# Mutational analysis of a minibinder against a DUF1572 domain-containing protein

The starting design was a 76-residue minibinder directed at a DUF1572 domain-containing protein from Bacteroidota. All structures and changes in binding described here were computed, not measured.

Target sequence: MDPAYHREFKAQAIFRMEEKRTHIAKCLHQLDETELWWRPNASSNSVGNLLLHLAGNIGQYILSSLANQPDTRQRAAEFAATDGFRKAEAWELLDTTISQACAAIAACPAGEMLRVRKVQGFEFSGLGVVLHVVEHLSYHTGQIAYLVKWRQDQPLGLYDDFDLNTLNEPD

Starting design: MEKLYPGRNGMEYSEEEIEDVLDYYVKRFKEEIKELKKSGDADKWIKKQFDINYGISKEDMKDVLKMFRERVKKLD

A model of the two together, with the target as the first chain:
Amino acid sequence: MDPAYHREFKAQAIFRMEEKRTHIAKCLHQLDETELWWRPNASSNSVGNLLLHLAGNIGQYILSSLANQPDTRQRAAEFAATDGFRKAEAWELLDTTISQACAAIAACPAGEMLRVRKVQGFEFSGLGVVLHVVEHLSYHTGQIAYLVKWRQDQPLGLYDDFDLNTLNEPD
Amino acid sequence: MEKLYPGRNGMEYSEEEIEDVLDYYVKRFKEEIKELKKSGDADKWIKKQFDINYGISKEDMKDVLKMFRERVKKLD
Repeated sequence: MDPAYHREFKAQAIFRMEEKRTHIAKCLHQLDETELWWRPNASSNSVGNLLLHLAGNIGQYILSSLANQPDTRQRAAEFAATDGFRKAEAWELLDTTISQACAAIAACPAGEMLRVRKVQGFEFSGLGVVLHVVEHLSYHTGQIAYLVKWRQDQPLGLYDDFDLNTLNEPD
Repeated sequence: MEKLYPGRNGMEYSEEEIEDVLDYYVKRFKEEIKELKKSGDADKWIKKQFDINYGISKEDMKDVLKMFRERVKKLD
């Protein structure tokens, strides 16, 4: 793997992981504690379920398969949960997991980025594992943001420090 | 020849990879590290992170601590 691509890939992956950590933190700041386990209907998950699910996915894919730590995930419990975590506890679990994953990405040698392993019964290169986690984190962050806005009816402020109407300028 | 840092489960890290991890921790936990520096606990904290996640040997942690302290000196 070209060292420049390896360095850039790690930097971009960490950037996206941290961006979504910040977005989820802003979502949870708006979410009332009483709404953590609320479900829109029987077929849909709560914000609490999604937080546990994200921590489990990141742990299995990054910490276990990329960083070679033991896989202790209990996936079914993530979706079965209806209580048992306060908002701060669920957040600390996810926040800690994201930080450990970012460090593991930073530590990942080029050979491990290219090596194919089995994860959750699927075959992935290290690059594939990282891309999956970044994509999956963004996907569920979107669900969390939508649920929180639906229940709290308040703007989230995800990009308050930026002007998103800014156009690209010619090079 | 670049020194390699053996970790758990057959992992081997370069100096650059150790530095990338340290750069991440110092950026992400800047305020926590500043507070730990006041109580003299910053070295203990980074040792714990590397022991839990990477299994770096006690001898090799001397190098990691040197690189860490260089970064911590640049905070504020």

The binder's first helix lay across a helical face of the target. Binder V21, Y25 and F29 covered target S99, A103, A106 and A107, while binder Y24 reached target I14 and C102 and hydrogen-bonded to E18. Binder E16, D20 and R28 formed salt bridges with target R7, K10 and D95, respectively. From the second helix, binder Y54 rested on target A107. Binder N9 and M11, in a loop and a strand, met target N68, P109 and E112.

Each variant was built on the running best and replaced it only if predicted to bind better.

## 1. M11->R

Introducing M11->R was predicted to lower binding to the target. The binder's methionine had lain against target P109 and E112, whereas arginine only grazed these residues and N68. No salt bridge with E112 appeared, suggesting that the new charge did not compensate for the lost nonpolar packing.

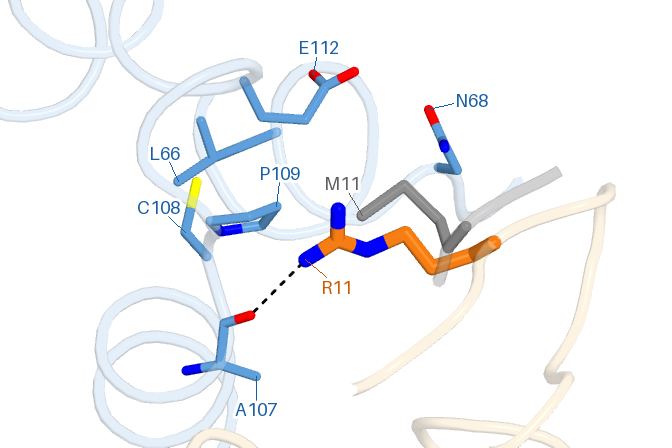
M11->R near target N68, P109 and E112, with the old side chain in gray, the new one in orange and target residues in blue. These views use one predicted model apiece and draw its polar contacts as dashes; a bond that most other predictions lack is treated as absent in the text.

## 2. Y54->F

The Y54->F variant looked like a better binder than the running best in the predictions. Removing the hydroxyl cost a hydrogen bond to the backbone of target A103, but the ring now rested on A103 as well as A107. These alanines offer methyl groups, which probably suited a wholly nonpolar side chain. Elsewhere, binder R28 exchanged its hydrogen bond to target S99 for a salt bridge with E18. This variant became the running best.

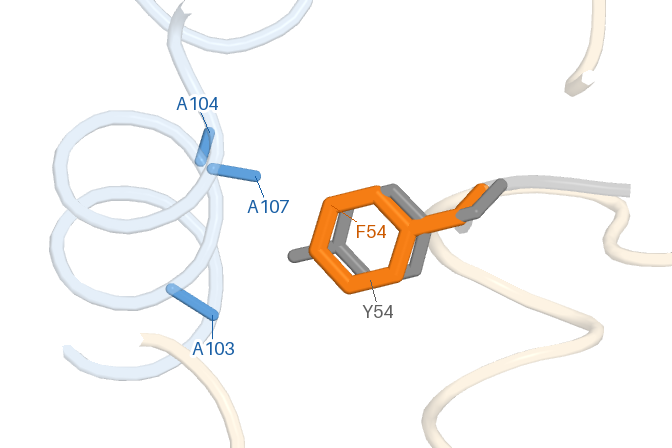
Y54->F beside target A103, A104 and A107.

## 3. R8->Y + E17->D + F50->L + I52->S

Provided R8->Y + E17->D + F50->L + I52->S were present, the binder's hold on the target was expected to tighten. Binder R8 had made no lasting contact, but tyrosine lay along target N68 and Q69 and formed a backbone hydrogen bond to N68. Binder N53 also gained a backbone hydrogen bond to target Q69. The shorter binder D17 kept target P109 and released A107, while binder positions 50 and 52 had little or no contact before or after.

Closer engagement of the target loop was a plausible cause, although this comparison could not apportion credit. All four mutations were carried forward.

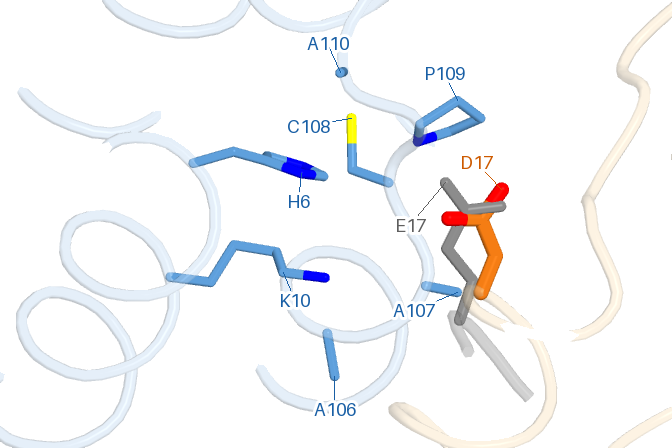
E17->D near target K10, A107 and P109.

## 4. D17->E

Relative to the running best, D17->E weakened the modelled association with the target. Glutamate regained target A107 alongside P109, but binder V21 lost its contact with target A103. The extra methylene may have shifted how the helix sat. This reversal isolated one mutation from the previous variant and indicated that aspartate was preferable in this background.

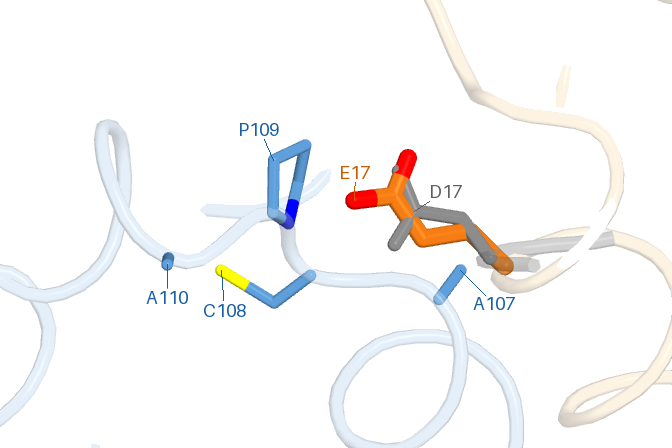
D17->E beside target A107, C108 and P109.

## 5. F54->I

Applied to the running best, F54->I was predicted to disfavor binding. The binder's phenylalanine had covered target A103, A104 and A107, but isoleucine merely brushed A107. Binder Y8 also lost its grip on target N68 and Q69. Isoleucine branches close to the backbone, so its shape may have fitted this patch poorly despite its hydrophobicity.

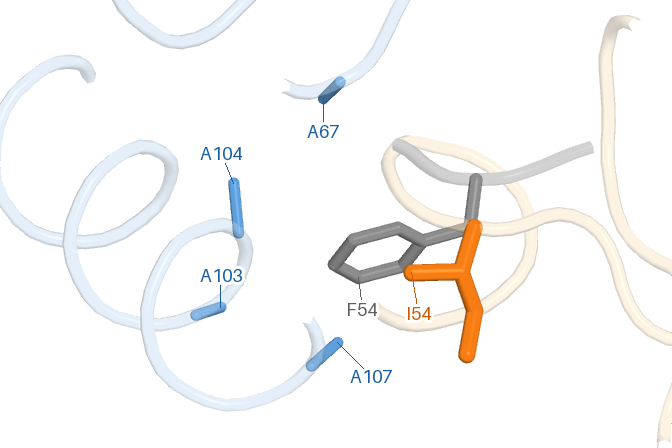
F54->I near target A103, A104 and A107.

## 6. N9->S

For binding to the target, N9->S was computed to be neutral. Both binder residues sat against target N68 and hydrogen-bonded to it through their backbone, which probably explained why a smaller polar side chain served equally well. The running best kept asparagine.

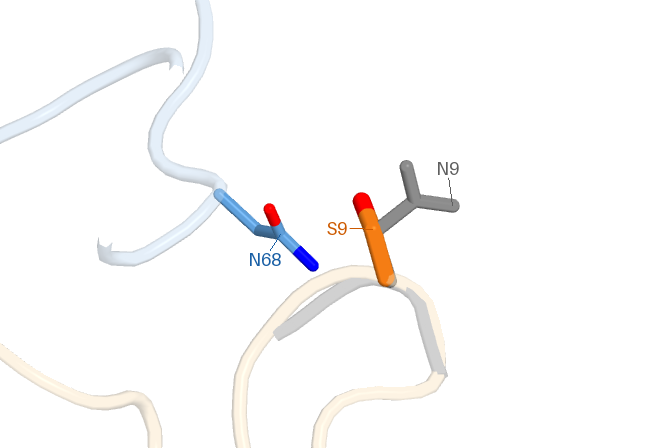
N9->S beside target N68.

## 7. E12->F + D17->S + D20->T + Y25->F

Introducing E12->F + D17->S + D20->T + Y25->F was predicted to lower binding sharply. Binder T20 touched target A106 but could not keep the aspartate's salt bridge with K10. Binder S17 left target P109 and hydrogen-bonded to the backbone of A107. Binder position 12 stayed marginal, and F25 retained target A103. The salt bridge from binder R28 to target E18 also disappeared, so lost charge pairing may have contributed.

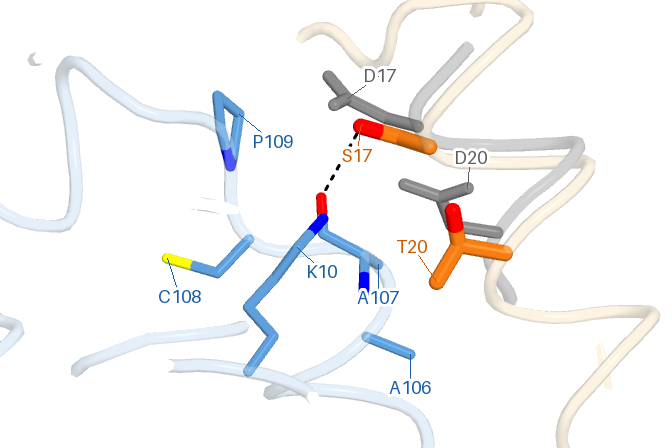
D17->S + D20->T near target K10, A106, A107 and P109.

## 8. K30->R + I46->A + D51->E

In the predictions, the K30->R + I46->A + D51->E variant looked like neither a better nor a worse binder than the running best. None of these binder positions held a persistent target contact before or after, and the interface changed only in that binder D17 reached target A107. The mutations were not retained.

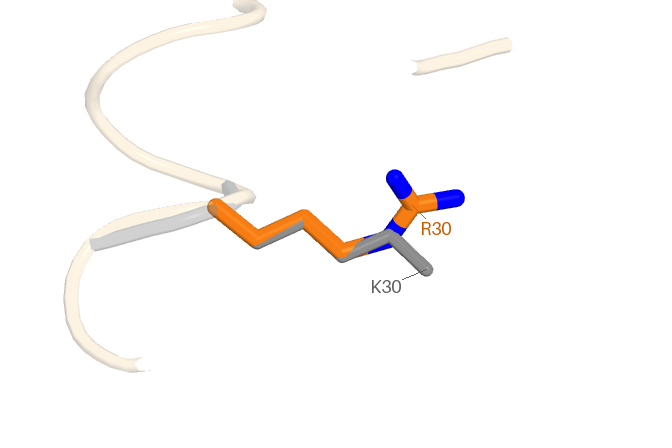
K30->R, with no target residue close enough to be drawn.

## 9. D17->E + Y24->E + R28->A + F54->L

With D17->E + Y24->E + R28->A + F54->L present, the binder's hold was expected to loosen greatly. The variant could not be placed reliably on the target, so only the former contacts offered clues. Binder Y24 had spanned target I14, S99, C102 and A103 and hydrogen-bonded to E18, which would tend to repel a glutamate. Alanine could not reproduce the salt bridges from binder R28 to target E18 and D95. The effects of the other two mutations could not be separated from these.

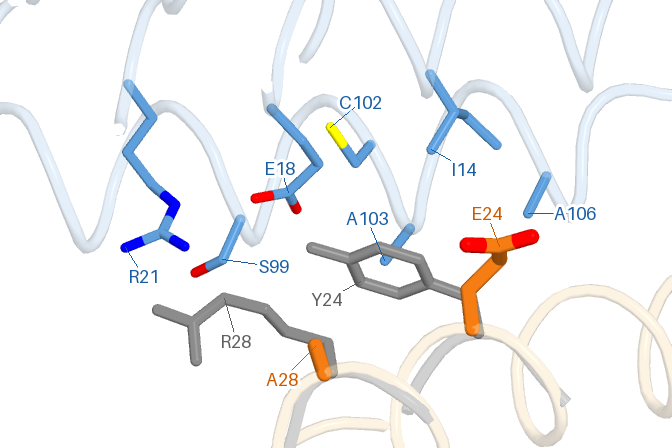
Y24->E + R28->A, laid onto the earlier design's pose, near target I14, E18, R21 and S99.

## 10. V21->Q + R28->K + F54->Y

Relative to the running best, V21->Q + R28->K + F54->Y greatly weakened the predicted association, and the binding geometry became uncertain. Binder V21 and F54 had both covered target A103 and A107, so the mutations plausibly brought polar groups onto a nonpolar patch. Lysine preserved the charge of binder R28, though not its broad guanidinium group.

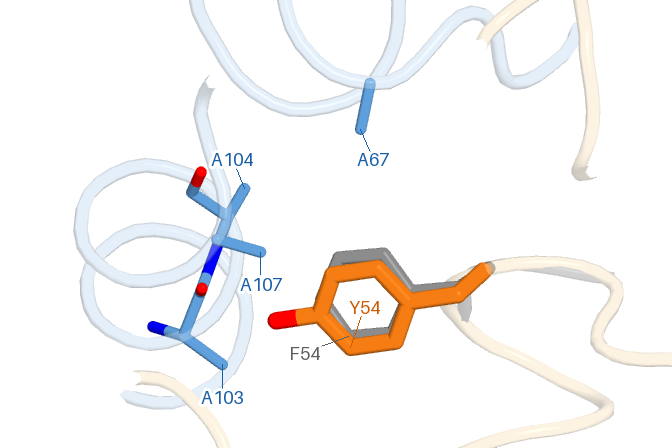
F54->Y, laid onto the earlier design's pose, beside target A103, A104 and A107.

## 11. E12->L + Y24->K + F54->S

Applied to the running best, E12->L + Y24->K + F54->S strongly disfavored binding in the calculations. No dependable model of the complex emerged. Binder E12 had only skimmed target P109, so the likelier cause was the removal of both aromatic rings, which had covered the target from I14 to A107.

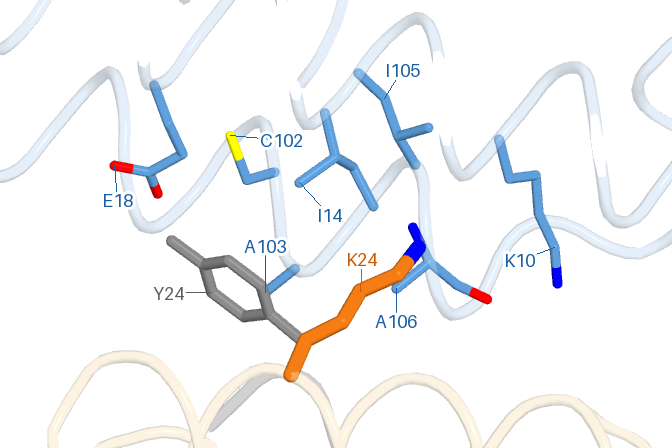
Y24->K, laid onto the earlier design's pose, near target K10, I14, E18 and C102.

## 12. V21->A + I46->A + F54->L

For binding to the target, V21->A + I46->A + F54->L was predicted to be beneficial. Binder A21 and L54 both kept target A107, but gave up A103 and, for position 54, A104. Binder position 46 remained out of contact. Meanwhile, binder M11 gained target A67, D17 gained A107 and D20 gained A106, although the hydrogen bond from binder Y8 to target N68 was lost.

Smaller nonpolar side chains may have let the binder settle closer to the alanine patch, but no single mutation could be credited. This variant became the running best.

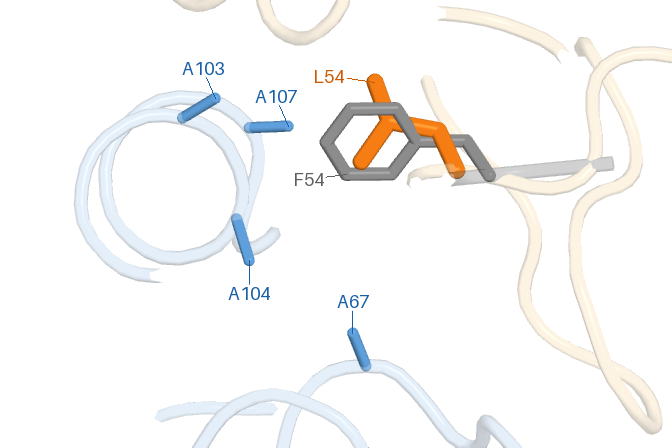
F54->L near target A67, A103, A104 and A107.

## 13. E12->Q + D20->E + A21->S + L54->D

Introducing E12->Q + D20->E + A21->S + L54->D was expected to lower binding substantially. The variant had no well-defined position on the target. Binder A21 and L54 had both lain against target A107, where a hydroxyl and especially a carboxylate would probably be costly to bury. The mutations at binder positions 12 and 20 were more conservative.

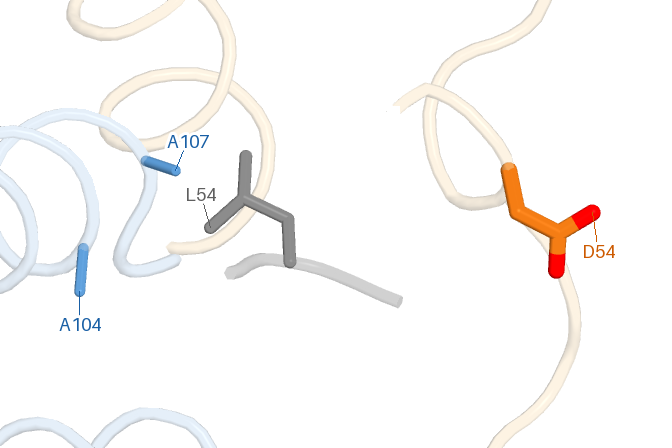
L54->D, laid onto the earlier design's pose, beside target A104 and A107.

## 14. M11->L + D20->Y + A21->M

The M11->L + D20->Y + A21->M variant was modelled as a worse binder than the running best. Binder L11 preserved the methionine's contacts with target A67, P109 and E112. Binder Y20 lay against target R7, K10 and A106 but forfeited the salt bridge with K10, while binder M21 spread onto target A103 and A106. The broader contact apparently did not offset the lost charge pair or possible crowding.

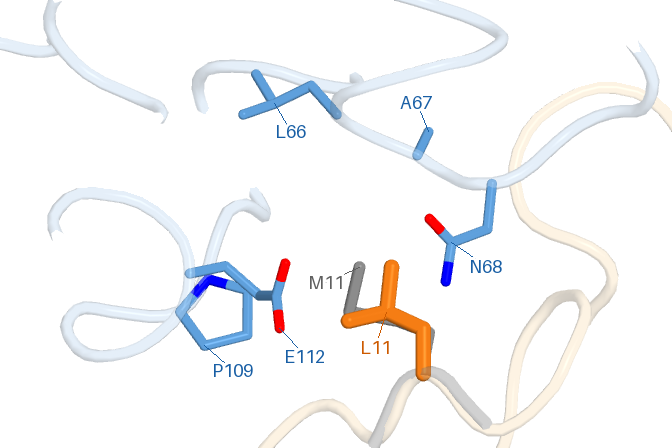
M11->L near target A67, P109 and E112.

## 15. Y8->I + Y13->D + D17->S + A21->V

Provided Y8->I + Y13->D + D17->S + A21->V were present, the binder's hold was predicted to loosen markedly. Its placement was too uncertain to assign new contacts. Binder Y8 had lined target N68, Q69 and P70, while binder Y13 and D17 had met A107 and P109. Losing both rings and bringing another charge toward that nonpolar surface probably mattered more than restoring valine.

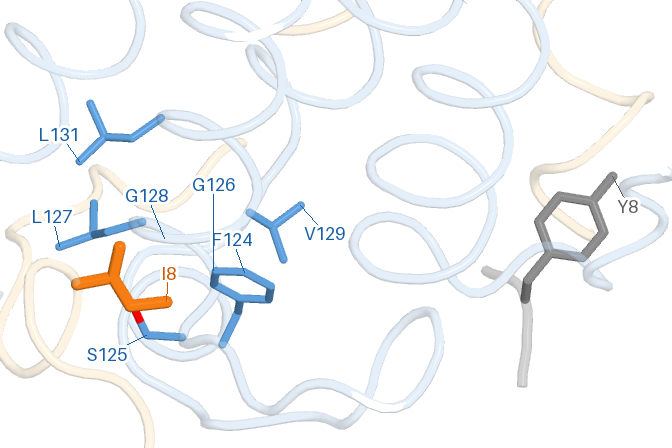
Y8->I, laid onto the earlier design's pose, near target F124, S125, L127 and V129.

## 16. Y8->E + Y24->Q + R28->K + F29->T

Relative to the running best, Y8->E + Y24->Q + R28->K + F29->T severely weakened the computed association and left no trustworthy binding arrangement. The mutations removed the binder's rings from the target loop at N68, the surface around I14 and C102, and S99. They also altered the partner of target D95. Smaller polar side chains presumably could not replace so much aromatic packing.

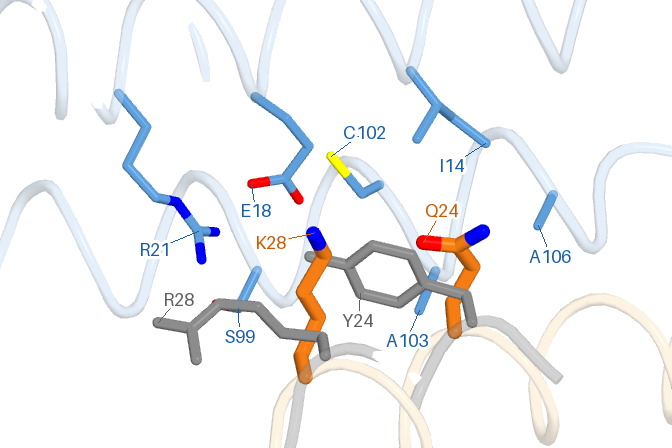
Y24->Q + R28->K near target I14, E18, R21 and S99.

## 17. Y8->R + M11->N + A21->V

Applied to the running best, Y8->R + M11->N + A21->V was predicted to disfavor binding strongly. Binder R8 found no stable partner where tyrosine had lined the target loop, and binder N11 kept target P109 but lost A67 and E112. Binder N53 also lost its hydrogen bonds to target Q69. Binder V21 regained target A103 and new salt bridges formed with target R7 and K10, but these apparently could not make up for the loosened loop contacts.

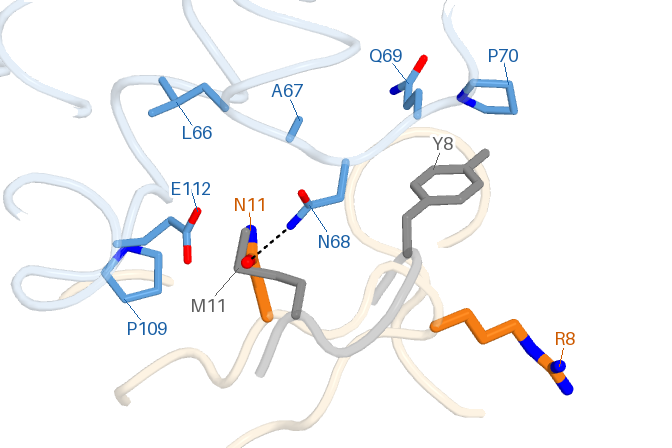
M11->N + Y8->R near target A67, N68, Q69, P70 and P109.

## The final design and the preferences of the target

Variant 12 was the best overall, carrying R8->Y + E17->D + V21->A + I46->A + F50->L + I52->S + Y54->L. It was predicted to bind far better than the starting design, with a confidently modelled interface.

Final design: MEKLYPGYNGMEYSEEDIEDALDYYVKRFKEEIKELKKSGDADKWAKKQLDSNLGISKEDMKDVLKMFRERVKKLD

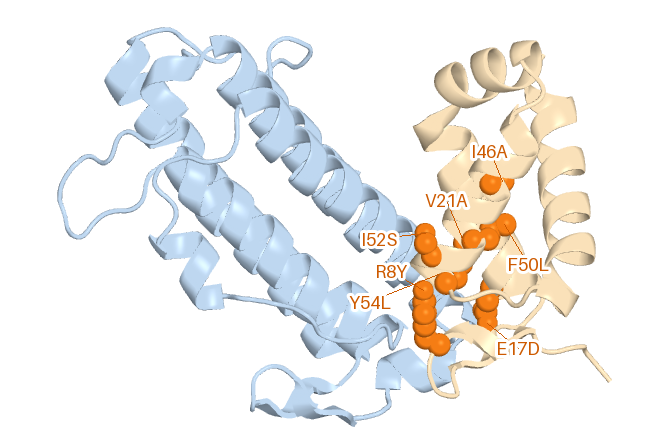
The final complex, with the target in pale blue, the binder in pale orange and side chains that differ from the start as orange spheres.

The predictions favored nonpolar cover for the target's alanine patch around A107. Binder position 54 did well with phenylalanine, or with leucine alongside alanine at position 21. Along target N68 to P70, they favored tyrosine at binder position 8, supported by hydrogen bonds from N53 and the backbone of position 9, which accepted asparagine or serine. Methionine at binder position 11 and the short aspartate at 17 suited the surface around target P109.

The predictions also supported keeping binder Y13 against target A107 and P109, Y24 against I14 and E18, D20 paired with K10, and R28 paired with D95, although these were only ever changed alongside other residues. They argued against isoleucine or polar side chains at binder position 54, arginine at 11, glutamate at 17, and the removal of several interface rings at once.